# Fitting a helical minibinder to molybdopterin synthase

How can a helix cover two bulky tryptophans while also satisfying the glutamate, histidines and exposed backbone beside them? That was the chemical problem posed by our site on molybdopterin synthase catalytic subunit 1. All structures and binding effects here were model predictions, and experiments might show otherwise.

The target sequence: MTDPVTELDSEPTVVLSDIREEPLSVDEVLALVQHPRCGGIALFVGVVRDHDHGAPVSALDYSAHPSVAQELQRVCREVADRHDVARLAAVHRVGHLEIGDRAVVAAVSAPHRGEAFEACRDLIDTLKSTVPIWKHQLFSDGSDEWVGLP

The starting minibinder, 93 residues long: LEEELREAKKEVAEAPREYAEVREEGEKKGMSKDLIDKLFSYWFRMLHAKDKMEDALDRGDYKAAREAYREFREAHENFLKQLEEVRKRLAAQ

Computed backbone of the complex, before any changes:
Amino acid sequence: MTDPVTELDSEPTVVLSDIREEPLSVDEVLALVQHPRCGGIALFVGVVRDHDHGAPVSALDYSAHPSVAQELQRVCREVADRHDVARLAAVHRVGHLEIGDRAVVAAVSAPHRGEAFEACRDLIDTLKSTVPIWKHQLFSDGSDEWVGLP
Amino acid sequence: LEEELREAKKEVAEAPREYAEVREEGEKKGMSKDLIDKLFSYWFRMLHAKDKMEDALDRGDYKAAREAYREFREAHENFLKQLEEVRKRLAAQ
């Protein structure tokens, strides 16, 4: 039954992995990762900024490969399995976004803050490099550019 | 290094059109999804390498920028080789 050094007694759960066109809810994600044995929740919210590499951005479109939902689930599972965490959630928005819109909301619950922060950072870094989502940015001067995830 | 970044941005922007053309024709001719998905994966690597290069240049890390450009060139070469392979198979059908 018990592992004497473990504060968690079950495997981590990916409670949300989703790709959405609608505005994202921070409250939804926070509620889903709550766990009675966890005093630490790390949250990351990626928002659309008004500039990129110093150039003003006016709008952007997020696009995804058809495999994106499967790849996000795989990344979430892999990250959850390599950390001492209880619950993990990630949701990414696609379609047309305006400055200030939330593009991604991710959260991880763990017994204490250290594990939560480590896992949340790992999740975002892994998502950025492997999940097939990208941006087509329109700059204020009328130029455009294809960019990966921030 | 700035000219190489400009070139990389141009190649990243051109590849989606080439990908879309062969994907559309491949779907009509029943081509293996794996062959088409491999093209996407090389383009995605090009995109990330270009981003790494730009980030490195912004912080003045020219060693990292050159390394990222090498990664970009490798991914671009693989994209072109895969594109040629897909086009050959489509022409044979």

At the start, the binder's second helix supplied most of the interface. Its F40, W43, F44 and L47 covered a patch around target P132, W134 and W146, while its K50 and D51 hydrogen-bonded to the target backbone. Each candidate was built on the best design so far, which I'll call the template.

## The hydrophobic face of helix 2

We began with F40->S, W43->I, F44->I and H48->D, which together were predicted to strongly disfavor binding. In the template, the three aromatic rings covered target H65, V131, P132, W134 and W146, and binder H48 hydrogen-bonded to the backbone of target K128. The candidate could not be placed reliably, plausibly because so much nonpolar surface had gone.

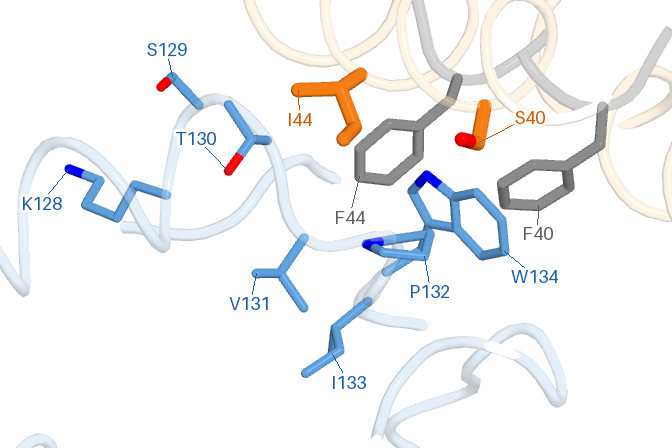
Binder F44->I and F40->S beside target V131, P132 and W134, with old side chains gray, new ones orange and target residues blue. Dashes in these pictures mark polar contacts in a single prediction; some don't hold up in repeat predictions, and the text doesn't count them.

Predicted affinity for the F40->L, L47->F, K50->T and E54->D candidate went down sharply. Binder L47 had nestled against target W134, W146, V147 and G148, and binder K50 had formed a salt bridge with target E145. No dependable pose emerged, but a rigid ring may have crowded position 47, and threonine could not replace lysine's charge.

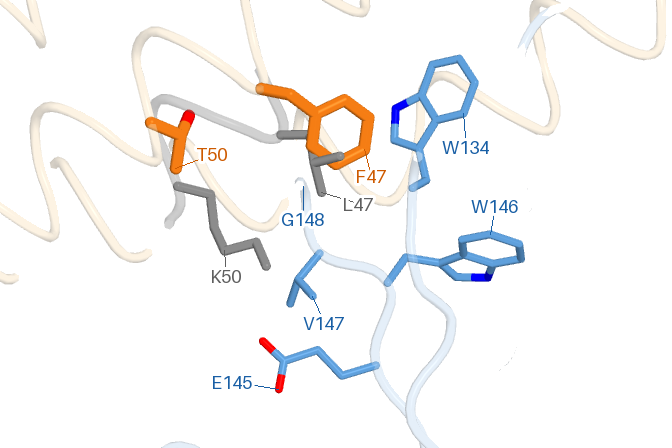
Binder L47->F and K50->T with target W134 and E145 through G148.

The binder bearing P16->K and F44->W outperformed the template in the predictions and took its place. On helix 1, P16 had made no lasting contact, whereas K16 lay against target W134 and W146; lysine's long, positively charged side chain often suits aromatic faces. Binder W44 kept the contacts with target V131 and P132, using a larger ring. Either substitution could have supplied the gain.

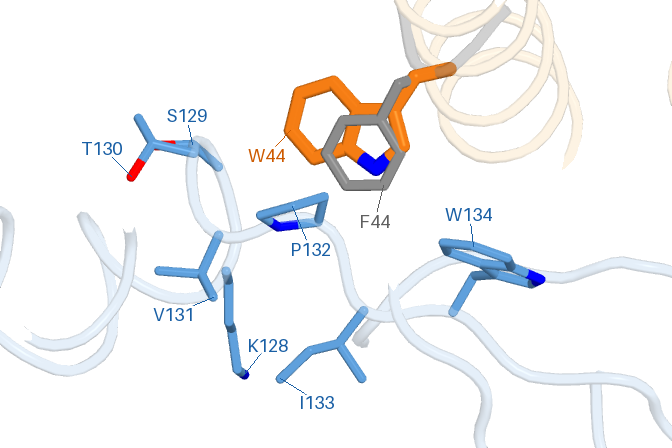
Binder F44->W beside target K128 through W134.

Our annotation for L47->W with D51->Y read: probably a much worse binder, by prediction. Binder L47 had fitted against the target's tryptophans, and binder D51 had hydrogen-bonded to the backbone of target G148. With no trustworthy pose to inspect, I could only infer that two large rings overfilled this region and sacrificed that bond.

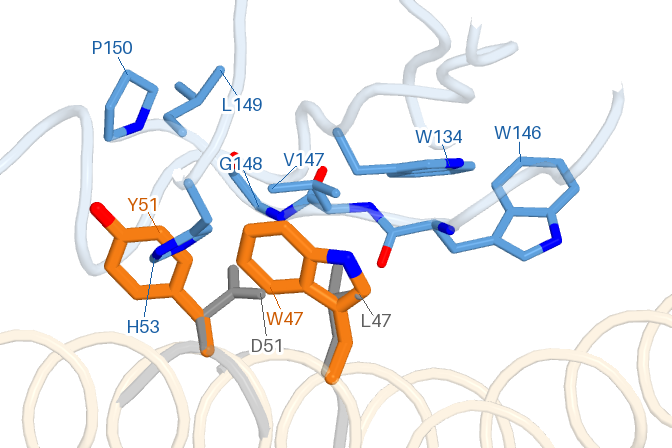
Binder L47->W and D51->Y, overlaid on the template's pose near target H53, W134, W146 and G148.

Relative to the template, W44->Y, L47->R, K50->E and D55->E were predicted to bind far worse. The pose was unresolved, but the old contacts suggested two problems. Arginine brought charge to the nonpolar seat of binder L47, and glutamate at 50 would face target E145, turning attraction into repulsion.

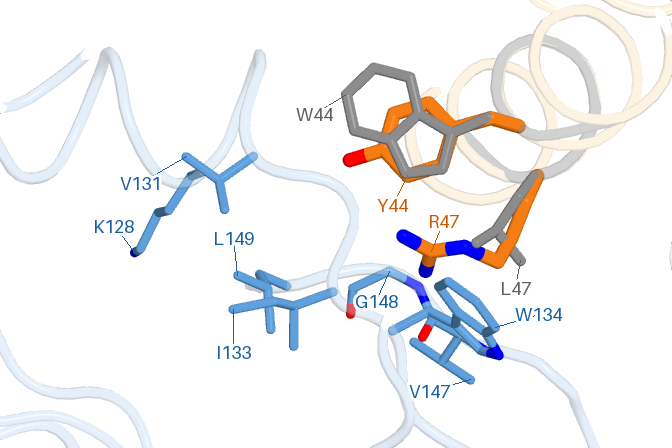
Binder W44->Y and L47->R, overlaid on the template's pose near target V131, W134 and V147.

## Around the target's tryptophans and H65

It seemed from the modelling that V12->A, K16->I, W43->R and D58->E left affinity much lower. Binder K16 and W43 had both rested on target W134 and W146, binder V12 had grazed W146, and binder D58 had hydrogen-bonded to target H53. Losing the broad ring of W43 was a plausible cause, though no reliable complex was available to check it.

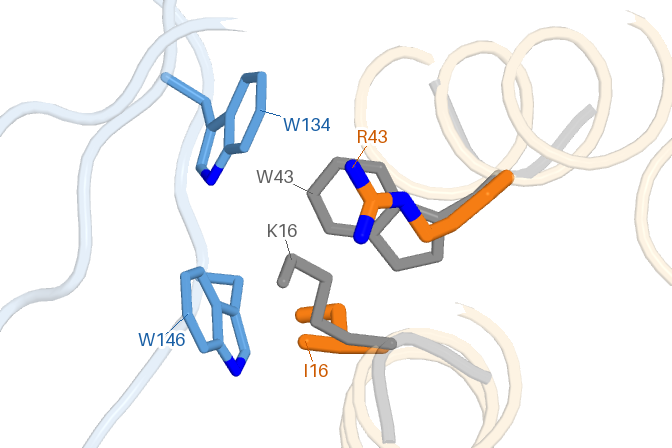
Binder K16->I and W43->R, overlaid on the template's pose beside target W134 and W146.

Together, A20->D, R23->A, F40->Q and E54->R were predicted to favor binding, and this candidate became the template. Binder E54 had sat near the like-charged target E145; R54 formed a salt bridge with it and hydrogen-bonded to target H53. Binder Q40 still met target H65 and W134 but gave up P132, while D20 and A23 made no stable contact.

Elsewhere, binder D37 switched to a backbone hydrogen bond with target H65 and leaned on P66, while binder K16 lost target W134. The charge reversal at 54 was an attractive explanation, but it was never tested alone.

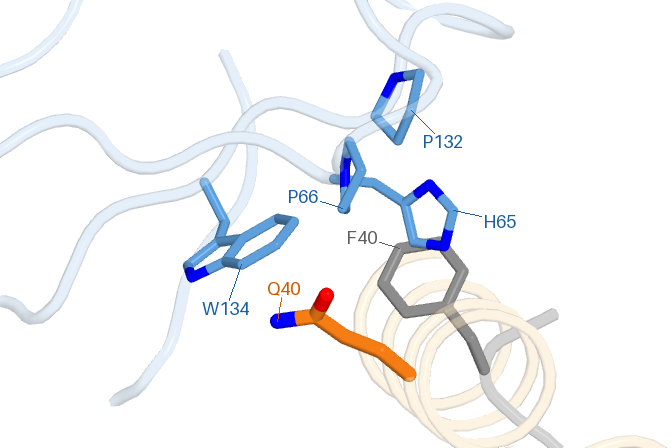
Binder F40->Q among target H65, P66, P132 and W134.

With V12->M, K16->D, Q40->M and K50->F, predicted affinity fell steeply, and no convincing pose remained. Binder K50 had both paired with target E145 and hydrogen-bonded to the backbone of W146, and a phenylalanine side chain could do neither. A short aspartate also seemed a poor replacement for binder K16 against the ring of target W146.

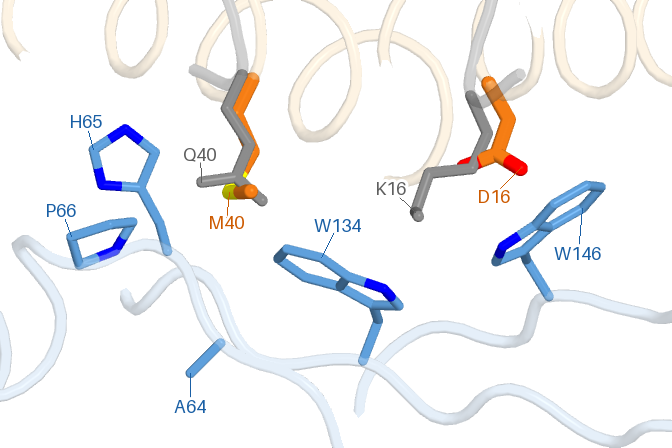
Binder Q40->M and K16->D with target H65, P66, W134 and W146.

The binder bearing S41->A and K52->R underperformed the template in the predictions. Binder S41 had only brushed target H65, and A41 settled against it, while neither residue at 52 held any steady contact. The contacts did not explain the loss.

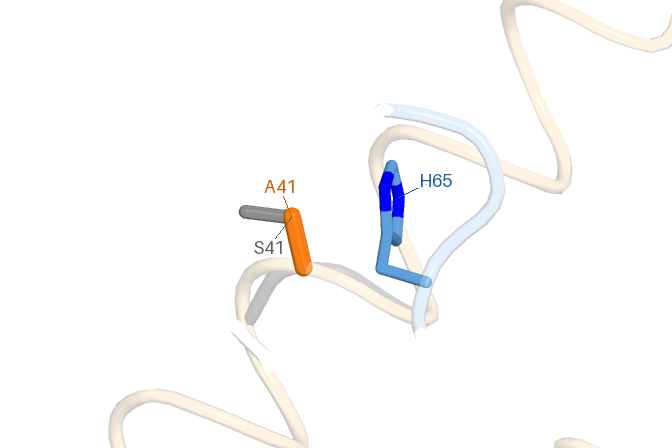
Binder S41->A next to target H65.

For K38->E, S41->A, L47->I and K88->E, the computed verdict was: probably a better binder. All four were carried forward. Binder I47 touched target W134, W146 and V147, just as leucine had, and binder A41 again met target H65. Binder E38 and E88 stayed clear of the interface. Since S41->A had also appeared in a losing candidate, isoleucine's different branching or the more negative surface may have mattered, but neither was isolated.

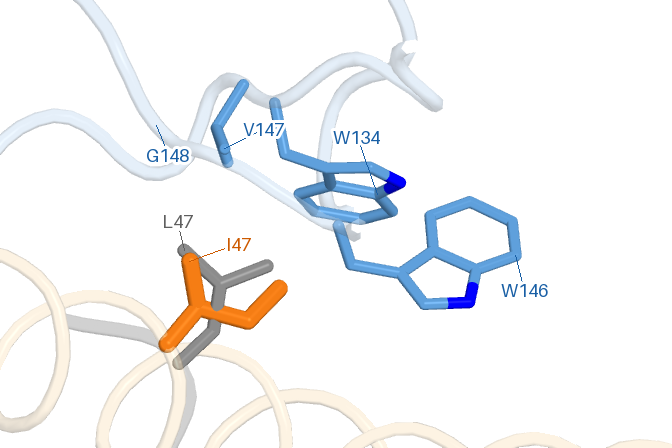
Binder L47->I with target W134, W146, V147 and G148.

## Along the strand from E145 to V147

Compared with this template, K16->V and I47->P were expected to bind far worse. Both template residues had contacted target W146, and the candidate found no well-defined pose. Proline lacks the backbone hydrogen that a helix needs, so it may have distorted helix 2 at the center of the interface.

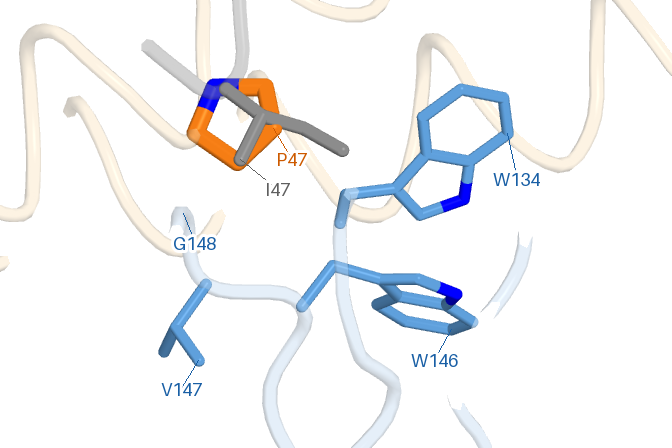
Binder I47->P opposite target W134 and W146 through G148.

It appeared that A41->R, I47->E, K50->R and R54->K left predicted affinity much lower. Binder positions 50 and 54, both salt-bridged to target E145 in the template, kept their positive charge. My suspicion therefore fell on a carboxylate in the nonpolar seat at 47, or a bulky arginine beside target H65, although the placement was too uncertain to tell.

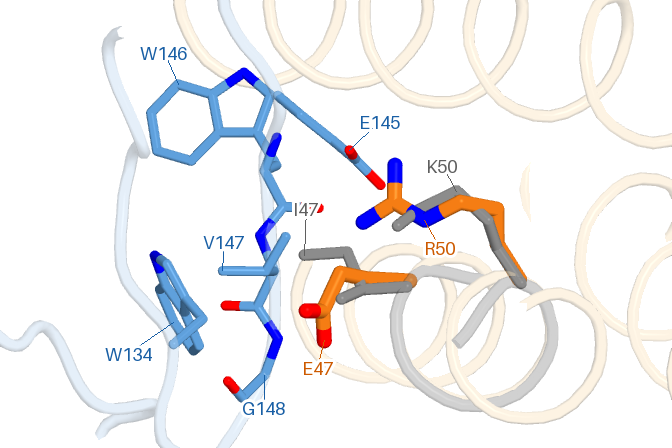
Binder I47->E and K50->R, overlaid on the template's pose near target W134, E145 and W146.

## The flanking contacts and the outer surface

Within the binding region, D37->N, Q40->F, I47->L and H48->Q were predicted to strongly disfavor binding. Here we had a pose. Binder F40 and L47 recovered their original contacts, but N37, though hydrogen-bonded to target H65, no longer rested on P66. Binder Q48 only skimmed target K128 and S129, where histidine had packed against S129.

Binder V12, A41 and W44 also lost touch with target W146, H65 and T130, respectively. Because F40 and L47 had served in earlier templates, the changes at 37 and 48 were reasonable suspects, though undoing earlier substitutions could also have contributed.

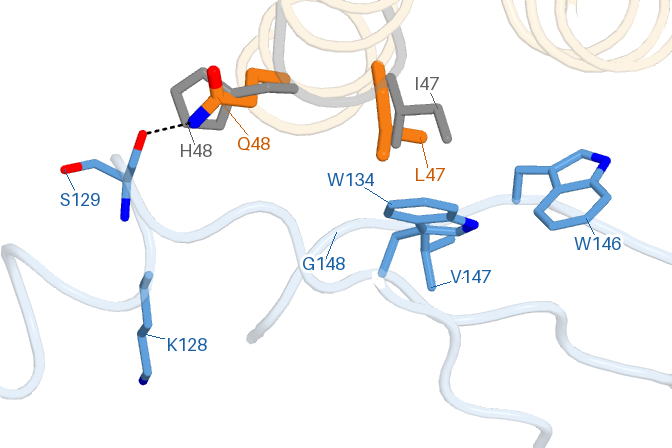
Binder I47->L and H48->Q with target K128, S129, W134 and W146.

Predicted affinity for the K16->I and Q40->E candidate dropped a long way. Yet binder I16 still touched target W146, and binder E40 still touched target H65 and W134. The visible losses lay along helix 1, where K9 lost its salt bridge to target E145 and V12 its contact with W146. Isoleucine may have shifted that helix, or a negative charge may have been costly beside target W134.

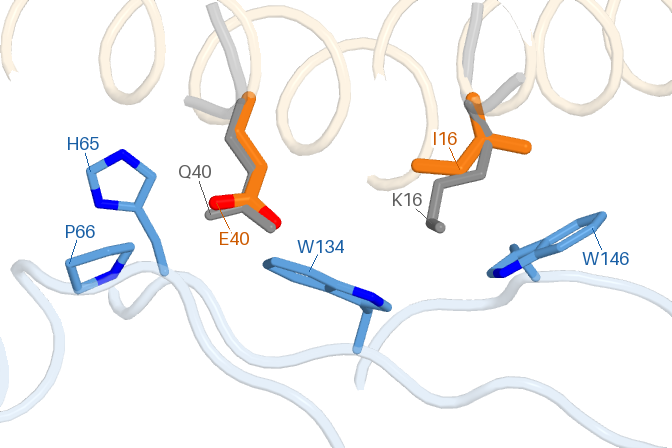
Binder Q40->E and K16->I with target H65, P66, W134 and W146.

The binder bearing D34->E and R89->E performed about like the template in the predictions, so the template was kept. Neither position, on helices 2 and 3 respectively, engaged the target before or after. This suggested that extra negative surface charge was not automatically useful.

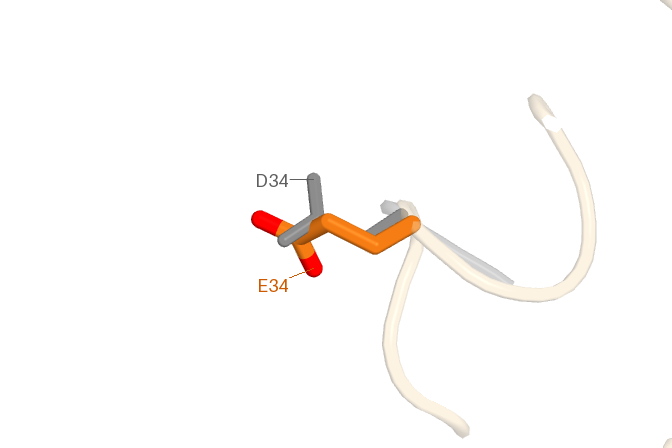
Binder D34->E, with no target residue near enough to be drawn.

Our annotation for K16->P, W44->N, R54->H and A64->E read: predicted to be a much worse binder. In the template, W44 spread across target T130, V131, P132 and W134, K16 met target W146, and R54 paired with target E145; position 64 lay away from the interface. No pose could be trusted, but a small asparagine and a mostly neutral histidine would probably have surrendered both packing and charge pairing.

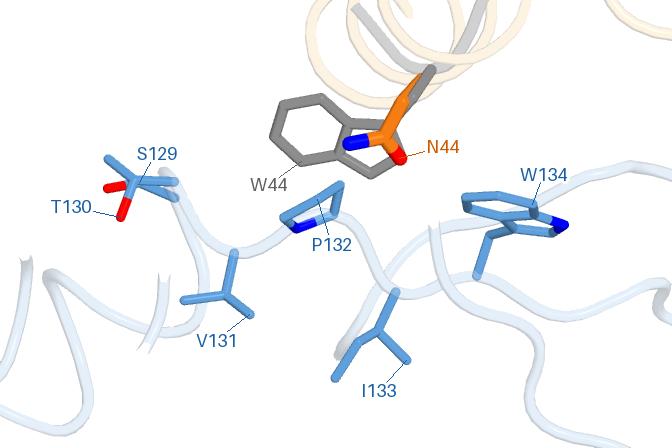
Binder W44->N, overlaid on the template's pose beside target S129 through W134.

## The interface as a whole

The best design overall was the candidate that added K38->E, S41->A, L47->I and K88->E, having inherited P16->K, F44->W, A20->D, R23->A, F40->Q and E54->R. It was predicted to bind far better than the start, with a confidently modelled interface.

Its sequence: LEEELREAKKEVAEAKREYDEVAEEGEKKGMSKDLIDELQAYWWRMIHAKDKMRDALDRGDYKAAREAYREFREAHENFLKQLEEVRERLAAQ

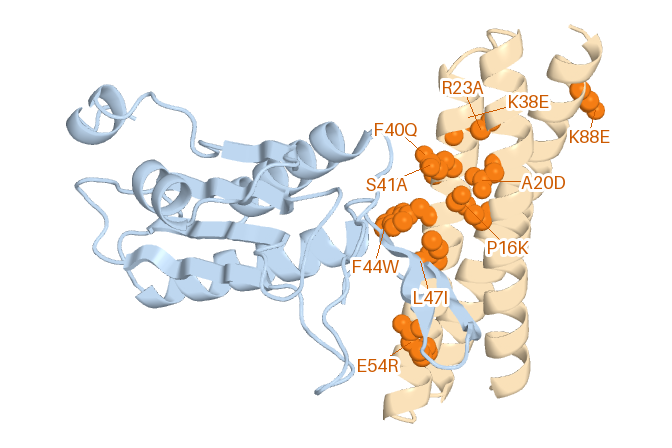
The final complex, with the target pale blue, the binder pale orange and side chains that differ from the start as orange spheres.

So what did this target want? Substitutions always came in groups, so preferences at single positions remained inferences. At the center, the predictions favored large aromatics at binder 43 and 44 and a medium-sized aliphatic residue at 47, covering the target around P132, W134 and W146. Binder V12 and K16 added cover for target W146 from helix 1.

Around that core, they favored positive side chains at binder 9, 50 and 54 facing target E145, with binder K50 and D51 bonding to the target backbone. Binder D37, a neutral Q40 and a small A41 suited the target's H65 loop, and binder H48 suited target S129. They disfavored candidates that stripped the central aromatics, put a ring, a charge or a proline at 47, placed an acid at 40, or gave up the lysine at 16 or 50.